Target, a bacterial transcriptional regulator of the HxlR family: MKKPSQAGPLDPAAICRSSDPLAVRELLTKIGDKWTIFVILSLDLLGGRARFSELERAVPGISQRMLSSTLKTLERDGLVIRELFPEVPPRVEYEMTDLGKSLLHPTQGLVDWAKANWEQVREAQSRYDAR
Starting binder, a 91-residue minibinder: VAELLAAARRALARLERAVDRGADDDVVDALAPRFESVMDSLMAELAREFEATNGQPFDPNVPGPDLEEADFLPAIYLTTLRRHKRRRRRR

Modelled complex:
């Protein structure tokens, strides 16, 4: 039994053993979704844990249906945990996992890239569409 | 719509400059609601235009040219606030 973790982050063998190419594609599609981005950023701004109603108020433009769907997806992917507290009435909170927290920096970077480059992208789109 | 979009851009730019200059929580707390208020007005106007054009209730998940710009501004807003909170935590 080998200890591949000693090979470092660029070890191709470690990538091959754990990766499903379809799973990587599915994840990238999900993190490219605006509601996923808005929800994880808003949850972090709220301290990493929040009630549904707090998120609904904090996420610009989100509907209750879309927030519910997005949170279910985040929970399914292990990025958020849903916790029920047995109060009267019951209280439900959503908390970022460590895996969810690990997406904050890459997400910030993608938004920063888009902000810096989107005018150039729009110009390229216009040239293409004019063909 | 164009006037509200321009106002949202200006309010966001003010917030961004303040955060980039290391402004205190009081300054950010004063500027953030200004952007939020303009964004609320913009979303309401876009909803009215959508319903008038389509005869259907507004669906914020349906992309359009003006809607696409309106969607991008919240991403900048949220990441700007995050930069502010992370900077303040170091203190």
């Amino acid at each position: 039994m080998k200890k591949p973790s000693q090979a470092g982050p660029l070890d191709p063998a470690a990538i091959c053993r754990s990766s499903d190419p379809l799973a990587v594609r599915e994840l990238l599609t999900k993190i490219g979704d605006k509601w996923t981005i808005f929800v994880i950023l808003s949850l972090d701004l709220l301290g990493g844990r929040a009630r549904f109603s707090e998120l609904e108020r904090a996420v610009p433009g989100i509907s209750q249906r879309m927030l519910s769907s997005t949170l279910k997806t985040l929970e399914r992917d292990g990025l958020v945990i849903r916790e029920l507290f047995p109060e009267v009435p019951p209280r439900v909170e959503y908390e970022m996992t460590d895996l969810g927290k690990s997406l904050l920096h890459p997400t910030q970077g993608l938004v920063d890239w888009a902000k810096a480059n989107w005018e150039q992208v729009r110009e390229a789109q216009s040239r293409y569409d004019a063909r | 719509v164009a006037e509200l979009l321009a106002a949202a851009r200006r309010a966001l730019a003010r917030l961004e400059r303040a955060v980039d200059r290391g402004a205190d929580d009081d300054v950010v707390d004063a500027l953030a609601p200004r952007f939020e208020s303009v964004m609320d007005s913009l979303m309401a106007e876009l909803a009215r235009e959508f319903e008038a054009t389509n005869g259907q209730p507004f669906d914020p998940n349906v992309p359009g040219p003006d809607l696409e710009e309106a969607d991008f501004l919240p991403a900048i807003y949220l990441t700007t606030l995050r930069r502010h909170k992370r900077r303040r935590r170091r203190r």

HxlR-family proteins are winged-helix regulators that bind DNA. The surface in play here was made mostly of target helices. One part was greasy, with F38, L41 and L45 lying near P60 from a neighbouring loop. Another, around Q108, V111, A114, K115 and W118, mixed small, aromatic and charged side chains. K34, D44 and D112 added charge around these patches.

The binder met this surface chiefly with its third helix. Its L78 sat among F38, L41, L45 and P60 of the target, while its P74 touched F38 and P60. Further round, binder F72 and A75 lay against A114 and V111. Salt bridges joined binder E16 to K115, D71 to K34, R82 to D44 and R83 to D112. From a binder loop, N61 hydrogen-bonded to the target's W35.

Every structure and every outcome below was computed by a prediction model; nothing was measured at the bench. Each round altered the template, meaning the best design up to that point.

## Round 1: L78M

This change replaced one greasy side chain with another in the middle of the binder's third helix. L78 touched the target's F38, L41, L45 and P60.

The thing to know about L78M is that it was predicted to leave the interaction with the target about where it was, so the template kept L78. M78 reached the same four target residues, although the backbone hydrogen bond from binder T79 to Q108 disappeared. Methionine is also nonpolar and similar in size, which probably explains the small effect.

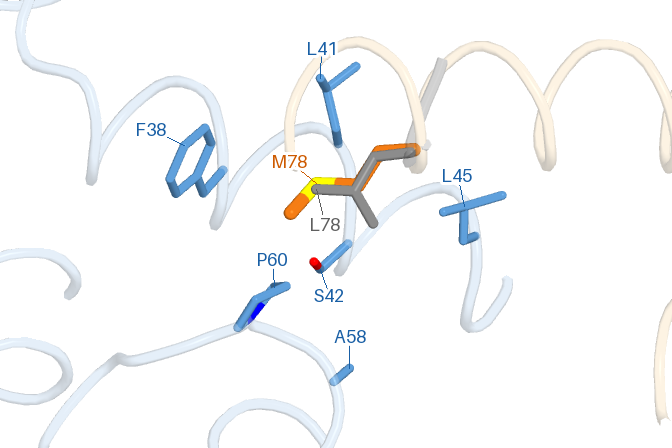
L78M on the binder, with the old side chain in gray, the new one in orange and the target's F38, L41, S42, L45, A58 and P60 in blue. Only one of the repeated predictions is pictured each time, with dashes for its possible hydrogen bonds; some don't hold up in repeat predictions, and the text doesn't count them.

## Round 2: E68V

E68 sat near the start of the third helix and made no steady contact with the target. The change swapped its negative charge for a small, branched, nonpolar side chain.

Assuming the binder acquired E68V, the complex with the target was predicted to be more stable, and V68 joined the template. V68 made no steady target contact either. Elsewhere, binder R83 lost its salt bridge with D112, and binder R9 came close to the target's R122, a pairing of like charges. Neither shift would be expected to help, so the contacts don't explain the gain.

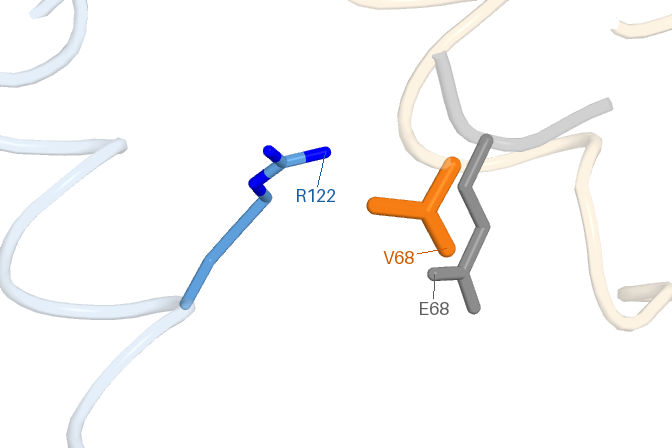
E68V on the binder, shown with the target's R122.

## Round 3: I76P

I76, in the third helix, lay against the target's K115. The change put a proline there.

In the I76P variant, the bond with the target was predicted to be far weaker than in the template, which stayed as it was. The model could no longer place the binder on the target with any confidence. Proline lacks the backbone hydrogen that helices use for their internal hydrogen bonds, so a disturbed helix is the likely cause.

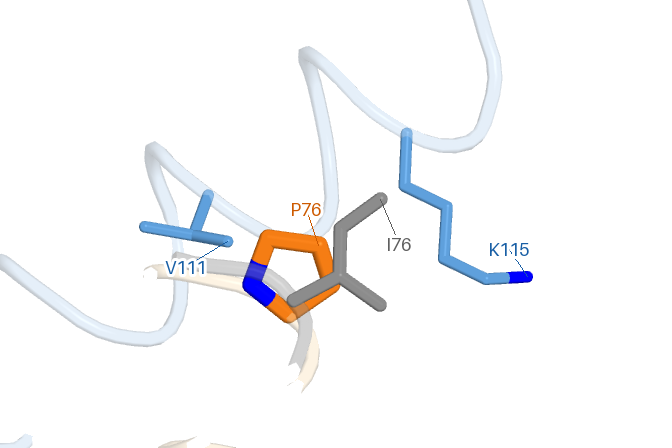
I76P on the binder, laid onto the earlier design's pose, with the target's V111 and K115.

## Round 4: F72E and R89L

Two changes came together. F72, in the third helix, rested on A114 and K115 of the target. R89, in the binder's tail, had no steady target contact.

The thing to know about F72E with R89L is that the pair was predicted to weaken the interaction with the target severely, and the template was kept. No reliable placement of the binder emerged. Putting a charged glutamate where an aromatic ring had met A114 is a plausible cause, but this round alone couldn't separate the two changes.

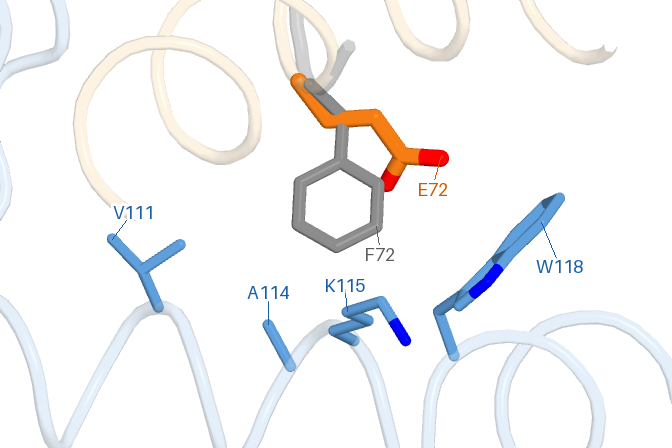
F72E on the binder, laid onto the earlier design's pose, with the target's V111, A114, K115 and W118.

## Round 5: R89H

This change took the same tail position on its own, replacing R89 with histidine. The arginine had no steady contact with the target.

Assuming the binder acquired R89H, the complex was predicted to be about as stable as before, and the template didn't change. H89 also stayed clear of the target. Binder K85 picked up a hydrogen bond to the backbone of D44, with no visible benefit. A residue that touches nothing can probably be exchanged at little cost.

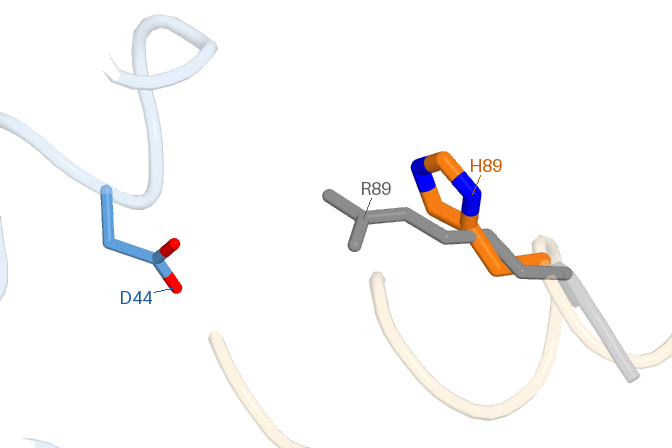
R89H on the binder, shown with the target's D44.

## Round 6: R83L

R83 sat late in the third helix. In the template it only grazed the target's Q108, having lost its earlier salt bridge with D112. The change replaced its long, positively charged side chain with leucine.

In the R83L variant, the bond with the target was predicted to be far weaker than in the template, so R83 stayed. The binder had no dependable position in the model. Losing a positive charge close to the acidic D112 may have mattered, but the template's light contact doesn't account for so large a drop.

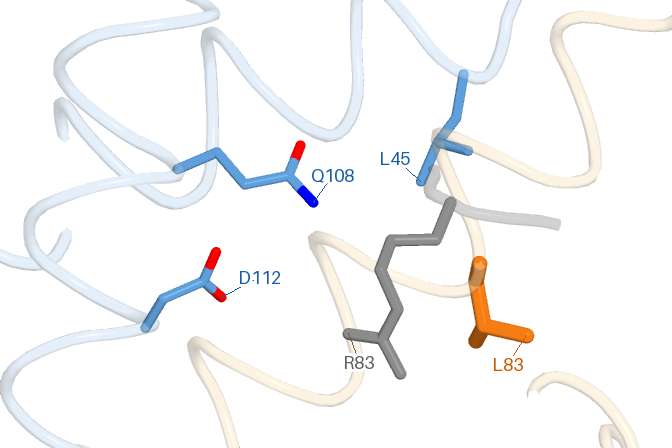
R83L on the binder, laid onto the earlier design's pose, with the target's L45, Q108 and D112.

## Round 7: A75G

A75 sat in the third helix with its small methyl group against the target's V111. The change to glycine removed that methyl.

The thing to know about A75G is that it was predicted to weaken the interaction with the target greatly, and the template kept its alanine. The model lost its hold on where the binder sat. Glycine has no side chain to offer V111 and also makes a helix more flexible, and either effect could have contributed.

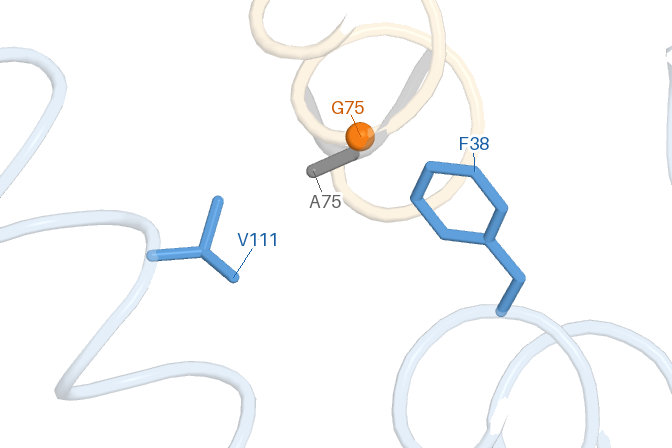
A75G on the binder, laid onto the earlier design's pose, with the target's F38 and V111.

## Round 8: L78V and T79R

These two changes fell on neighbouring residues of the third helix. L78 filled the space between F38, L41 and L45 of the target. T79 touched L41, Q108 and V111.

Assuming the binder acquired both L78V and T79R, the complex was predicted to be far less stable, and the template was retained. Again the binder could not be placed reliably. Valine is shorter than leucine, while arginine brings bulk and charge towards L41 and V111. Either could have done the harm, and the round doesn't say which.

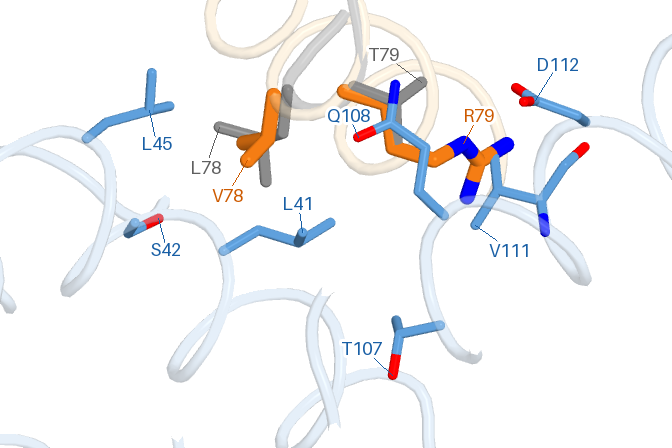
L78V and T79R on the binder, laid onto the earlier design's pose, with the target's L41, S42, L45, T107, Q108, V111 and D112.

## Round 9: E16R and L67A

E16, in the binder's first helix, formed a salt bridge with the target's K115. L67, at the start of the third helix, had no steady target contact. The changes reversed the charge at the first position and trimmed the side chain at the second.

In the variant with E16R and L67A, the bond with the target was predicted to be far weaker than in the template, which carried on unchanged. No trustworthy pose was found. R16 would have set positive against positive at K115, a likely problem, though L67A could have played a part.

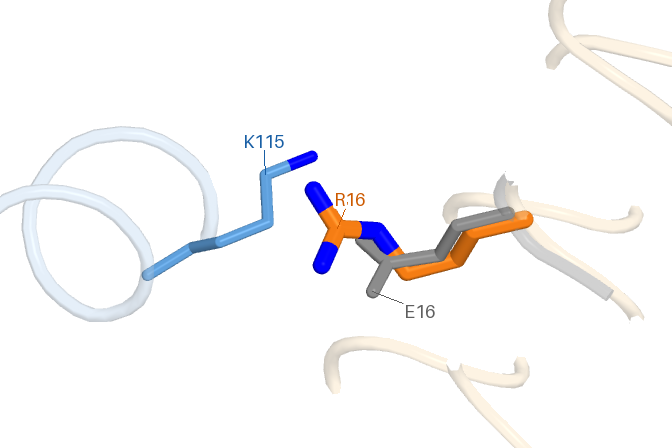
E16R on the binder, shown with the target's K115.

## Round 10: F72M

This change returned to F72, which lay on A114 and K115 of the target, and put a flexible, nonpolar methionine in place of the ring.

The thing to know about F72M is that it was predicted to leave the interaction with the target nearly untouched; the template kept F72. M72 met A114 only lightly, and binder R9 no longer crowded the target's R122. It seems this spot can give up its ring as long as the side chain stays nonpolar.

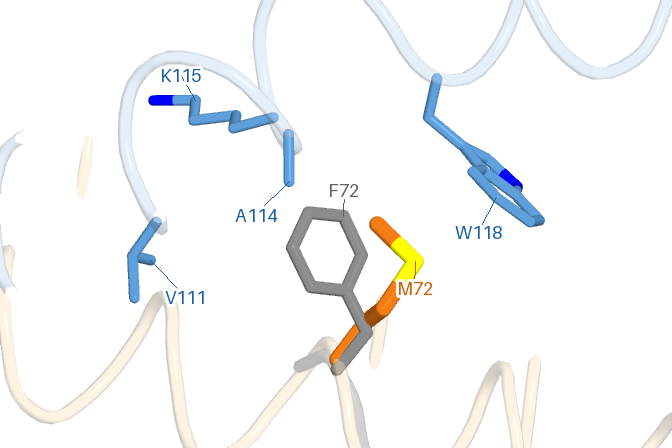
F72M on the binder, shown with the target's V111, A114, K115 and W118.

## Round 11: P74G and L78A

Both changes cut side chains down. P74 touched the target's F38, and L78 sat among F38, L41 and L45.

Assuming the binder acquired P74G and L78A, the complex was predicted to be less stable, so neither entered the template. G74 had only a slight contact with F38, and A78 kept L41 alone. Binder M39 gained a contact with the target's P60. The likely reason is lost nonpolar contact around F38 and L45, with the blame undivided between the two changes.

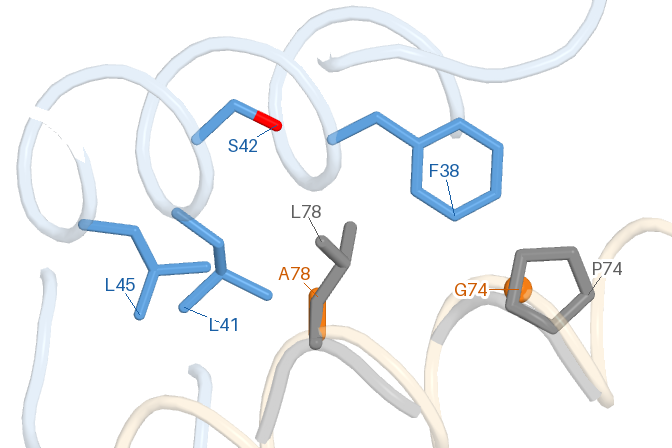
P74G and L78A on the binder, shown with the target's F38, L41, S42 and L45.

## Round 12: F72E

Here the glutamate of round 4 was tried without its partner. F72 still rested on A114 and K115 of the target.

In the F72E variant, the bond with the target was predicted to be far weaker than in the template, and F72 remained. The model found no convincing pose. F72E was therefore enough by itself to cause a collapse like that of round 4. A negative charge probably suits the surface beside A114 poorly, even with K115 close by.

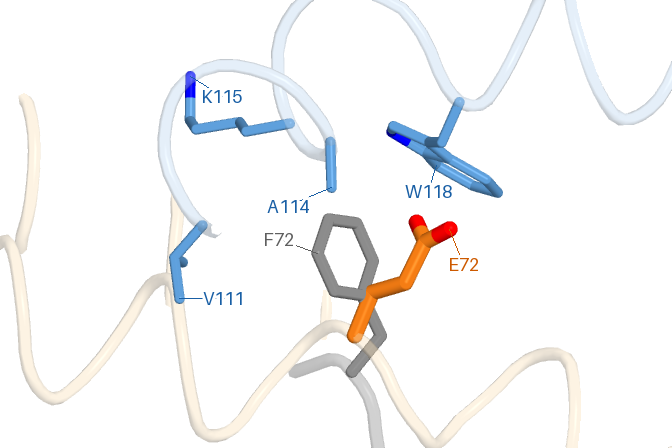
F72E alone on the binder, laid onto the earlier design's pose, with the target's V111, A114, K115 and W118.

## Round 13: A75K

A75, the small residue against the target's V111, was changed to lysine, which is long and positively charged.

The thing to know about A75K is that it was predicted to weaken the interaction with the target drastically, and the template held on to A75. The binder's placement was lost once more. A long charged chain is a poor match for a spot where a methyl group had met V111. With round 7, this suggests that both more and less than alanine are costly here.

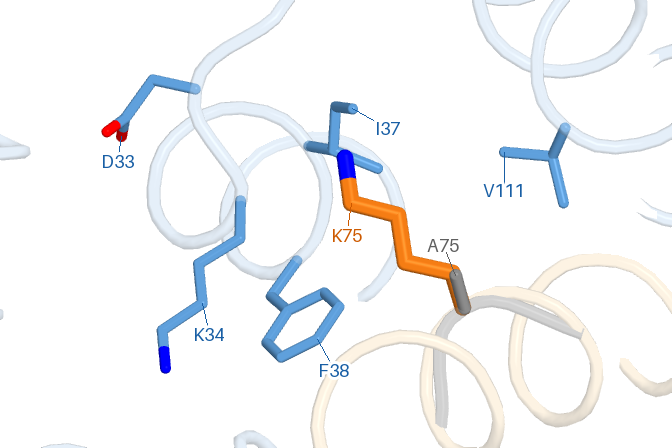
A75K on the binder, laid onto the earlier design's pose, with the target's D33, K34, I37, F38 and V111.

## Round 14: L78M

The change from round 1 was tried again, now in a template carrying V68. L78 touched F38, L41 and L45 of the target.

Assuming the binder acquired L78M in this setting, the complex was predicted to be less stable, and leucine stayed. M78 kept all three contacts and added the target's P60, so the contacts don't explain the loss. Nor do they show why the same change had made little difference before.

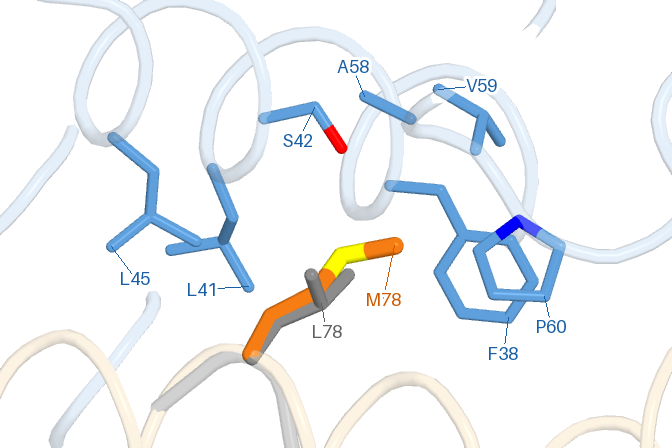
L78M on the binder, shown with the target's F38, L41, S42, L45, A58, V59 and P60.

## Round 15: D40W and P74F

D40, in the binder's second helix, had no steady target contact. P74, in the third, touched F38. Both changes introduced large aromatic side chains.

In the variant with D40W and P74F, the bond with the target was predicted to be far stronger than in the template, and both changes were carried forward. W40 now lay on R57, V59 and P60 of the target, while F74 covered F38, V59 and P60. Binder M39 and M43 also met P60, and D71 reached F38. Some contacts were lost, including that of T79 with L41. The broad new nonpolar contact around P60 is the likely reason, though the two changes weren't separated.

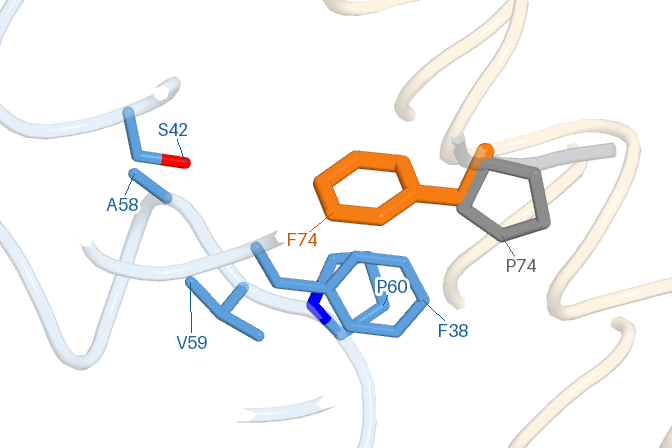
P74F on the binder, shown with the target's F38, S42, A58, V59 and P60.

## Round 16: P60D and D71F

Both changes were in the binder. Its own P60, in a loop, made a backbone hydrogen bond to the target's K34 and touched W35 and M66. Its D71 formed a salt bridge with K34 and also touched F38.

The thing to know about P60D with D71F is that the pair was predicted to weaken the interaction with the target, so the template was left alone. D60 took over the salt bridge to K34 and hydrogen-bonded to W35, while F71 touched K34, W35 and F38. However, the contact with M66 and binder N61's hydrogen bond to W35 were gone. One acid had in effect replaced another at K34, perhaps with no net gain to offset those losses.

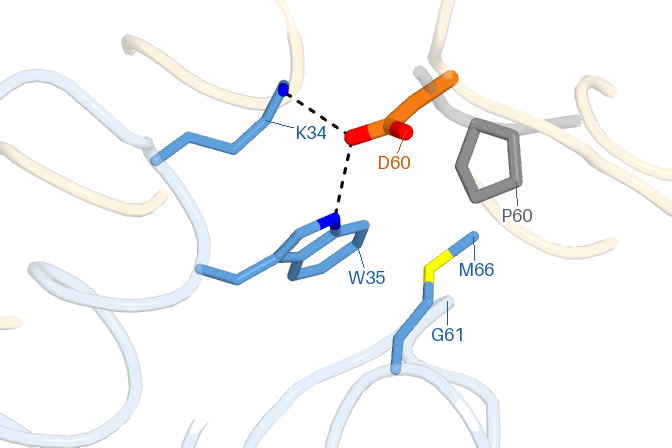
P60D on the binder, shown with the target's K34, W35, G61 and M66.

## Round 17: M39S

M39, in the binder's second helix, touched the target's P60. The change gave it a small, polar serine.

Assuming the binder acquired M39S, the complex was predicted to be about as stable as before, and the template kept M39. S39 scarcely met P60. With W40, M43 and F74 of the binder already against that proline, the methionine's share was probably minor.

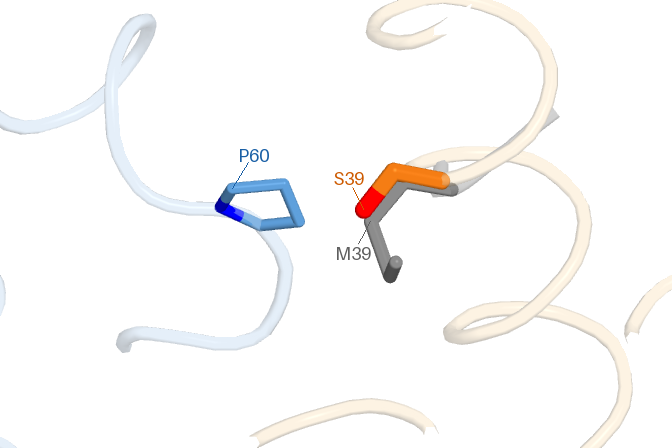
M39S on the binder, shown with the target's P60.

## Round 18: F72L and T79V

F72 now touched A114, K115 and W118 of the target, and T79 touched Q108 and V111. The changes put a smaller nonpolar side chain at the first position and exchanged a hydroxyl for a methyl at the second.

In the variant with F72L and T79V, the bond with the target was predicted to be about as strong as in the template, which stayed put. L72 kept A114 and W118 but lost K115, and V79 kept both of its contacts. Both replacements are nonpolar and similar enough in size to preserve most of the contact, which fits the small effect.

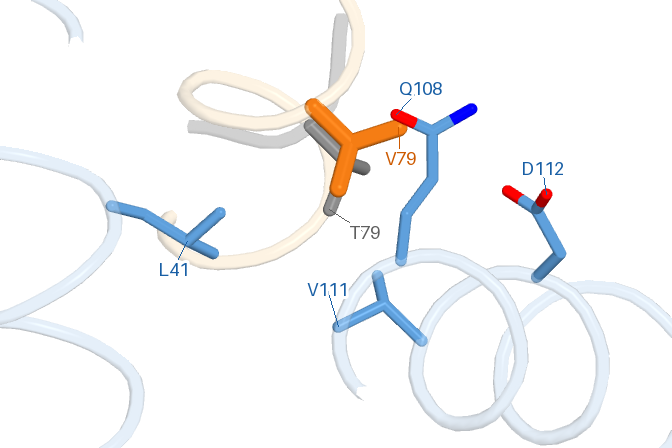
T79V on the binder, shown with the target's L41, Q108, V111 and D112.

## Round 19: P60V and F74Y

The binder's P60 still made its backbone hydrogen bond to K34 and touched W35 and M66. F74 covered F38, V59 and P60 of the target. The changes put valine in the loop and added a hydroxyl to the ring.

The thing to know about P60V with F74Y is that the two together were predicted to weaken the interaction with the target, and neither was kept. V60 held the backbone hydrogen bond and W35 but lost M66. Y74 gained a hydrogen bond to the backbone of A58 yet lost V59. The lost nonpolar contacts may have outweighed that gain, and the two changes can't be told apart.

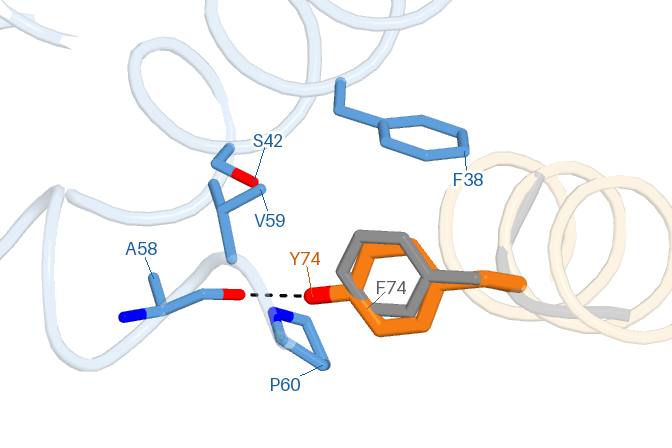
F74Y on the binder, shown with the target's F38, S42, A58, V59 and P60.

## The final design

The best design was the template from round 15, which carried E68V, D40W and P74F. Its complex was predicted to be far more stable than that of the starting binder.

Final binder: VAELLAAARRALARLERAVDRGADDDVVDALAPRFESVMWSLMAELAREFEATNGQPFDPNVPGPDLVEADFLFAIYLTTLRRHKRRRRRR

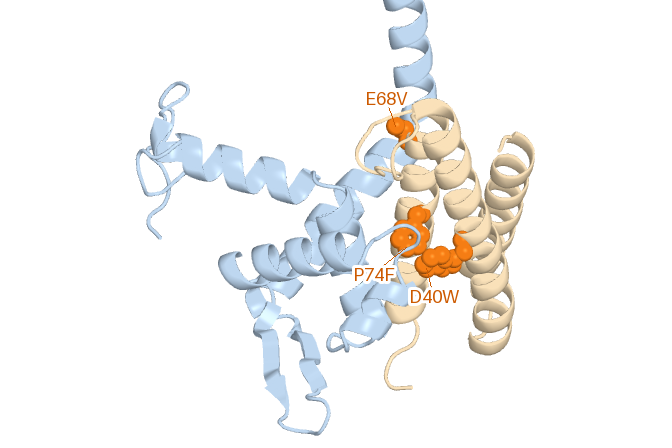
The whole final complex, with the target in pale blue, the binder in pale orange and the side chains that differ from the start as orange spheres.

## What this target wants from a binder

The predictions favor a helix that lays nonpolar side chains along the target's F38, L41 and L45, with aromatic cover reaching over V59 and P60. Binder positions 40 and 74 supplied that cover as tryptophan and phenylalanine. Their large gain came as a pair, so their separate worth is unknown. At 74, tyrosine fared worse, but only alongside P60V. Leucine was the safest choice at 78: methionine ranged from neutral to worse, and the smaller side chains appeared only in poorer double variants.

Beside A114, position 72 needs a nonpolar side chain. Phenylalanine and methionine served about equally, leucine was tolerated alongside T79V, and glutamate was ruinous. Position 75, against V111, favors alanine, since glycine and lysine both failed badly. Proline should be kept out of position 76.

Charge matters around the edges. An acid at 16 suits K115, and one at 71 suits K34, though both were tested only in pairs. R82 bridges D44 in the final model and was never varied. R83 should stay, even though its contacts don't fully show why. Valine at 68 helped for reasons the contacts leave open, while positions 39 and 89 tolerated the single changes tried there.

The things to avoid are a charge pushed into the nonpolar contacts, a break in the third helix, and the loss of nonpolar bulk near F38.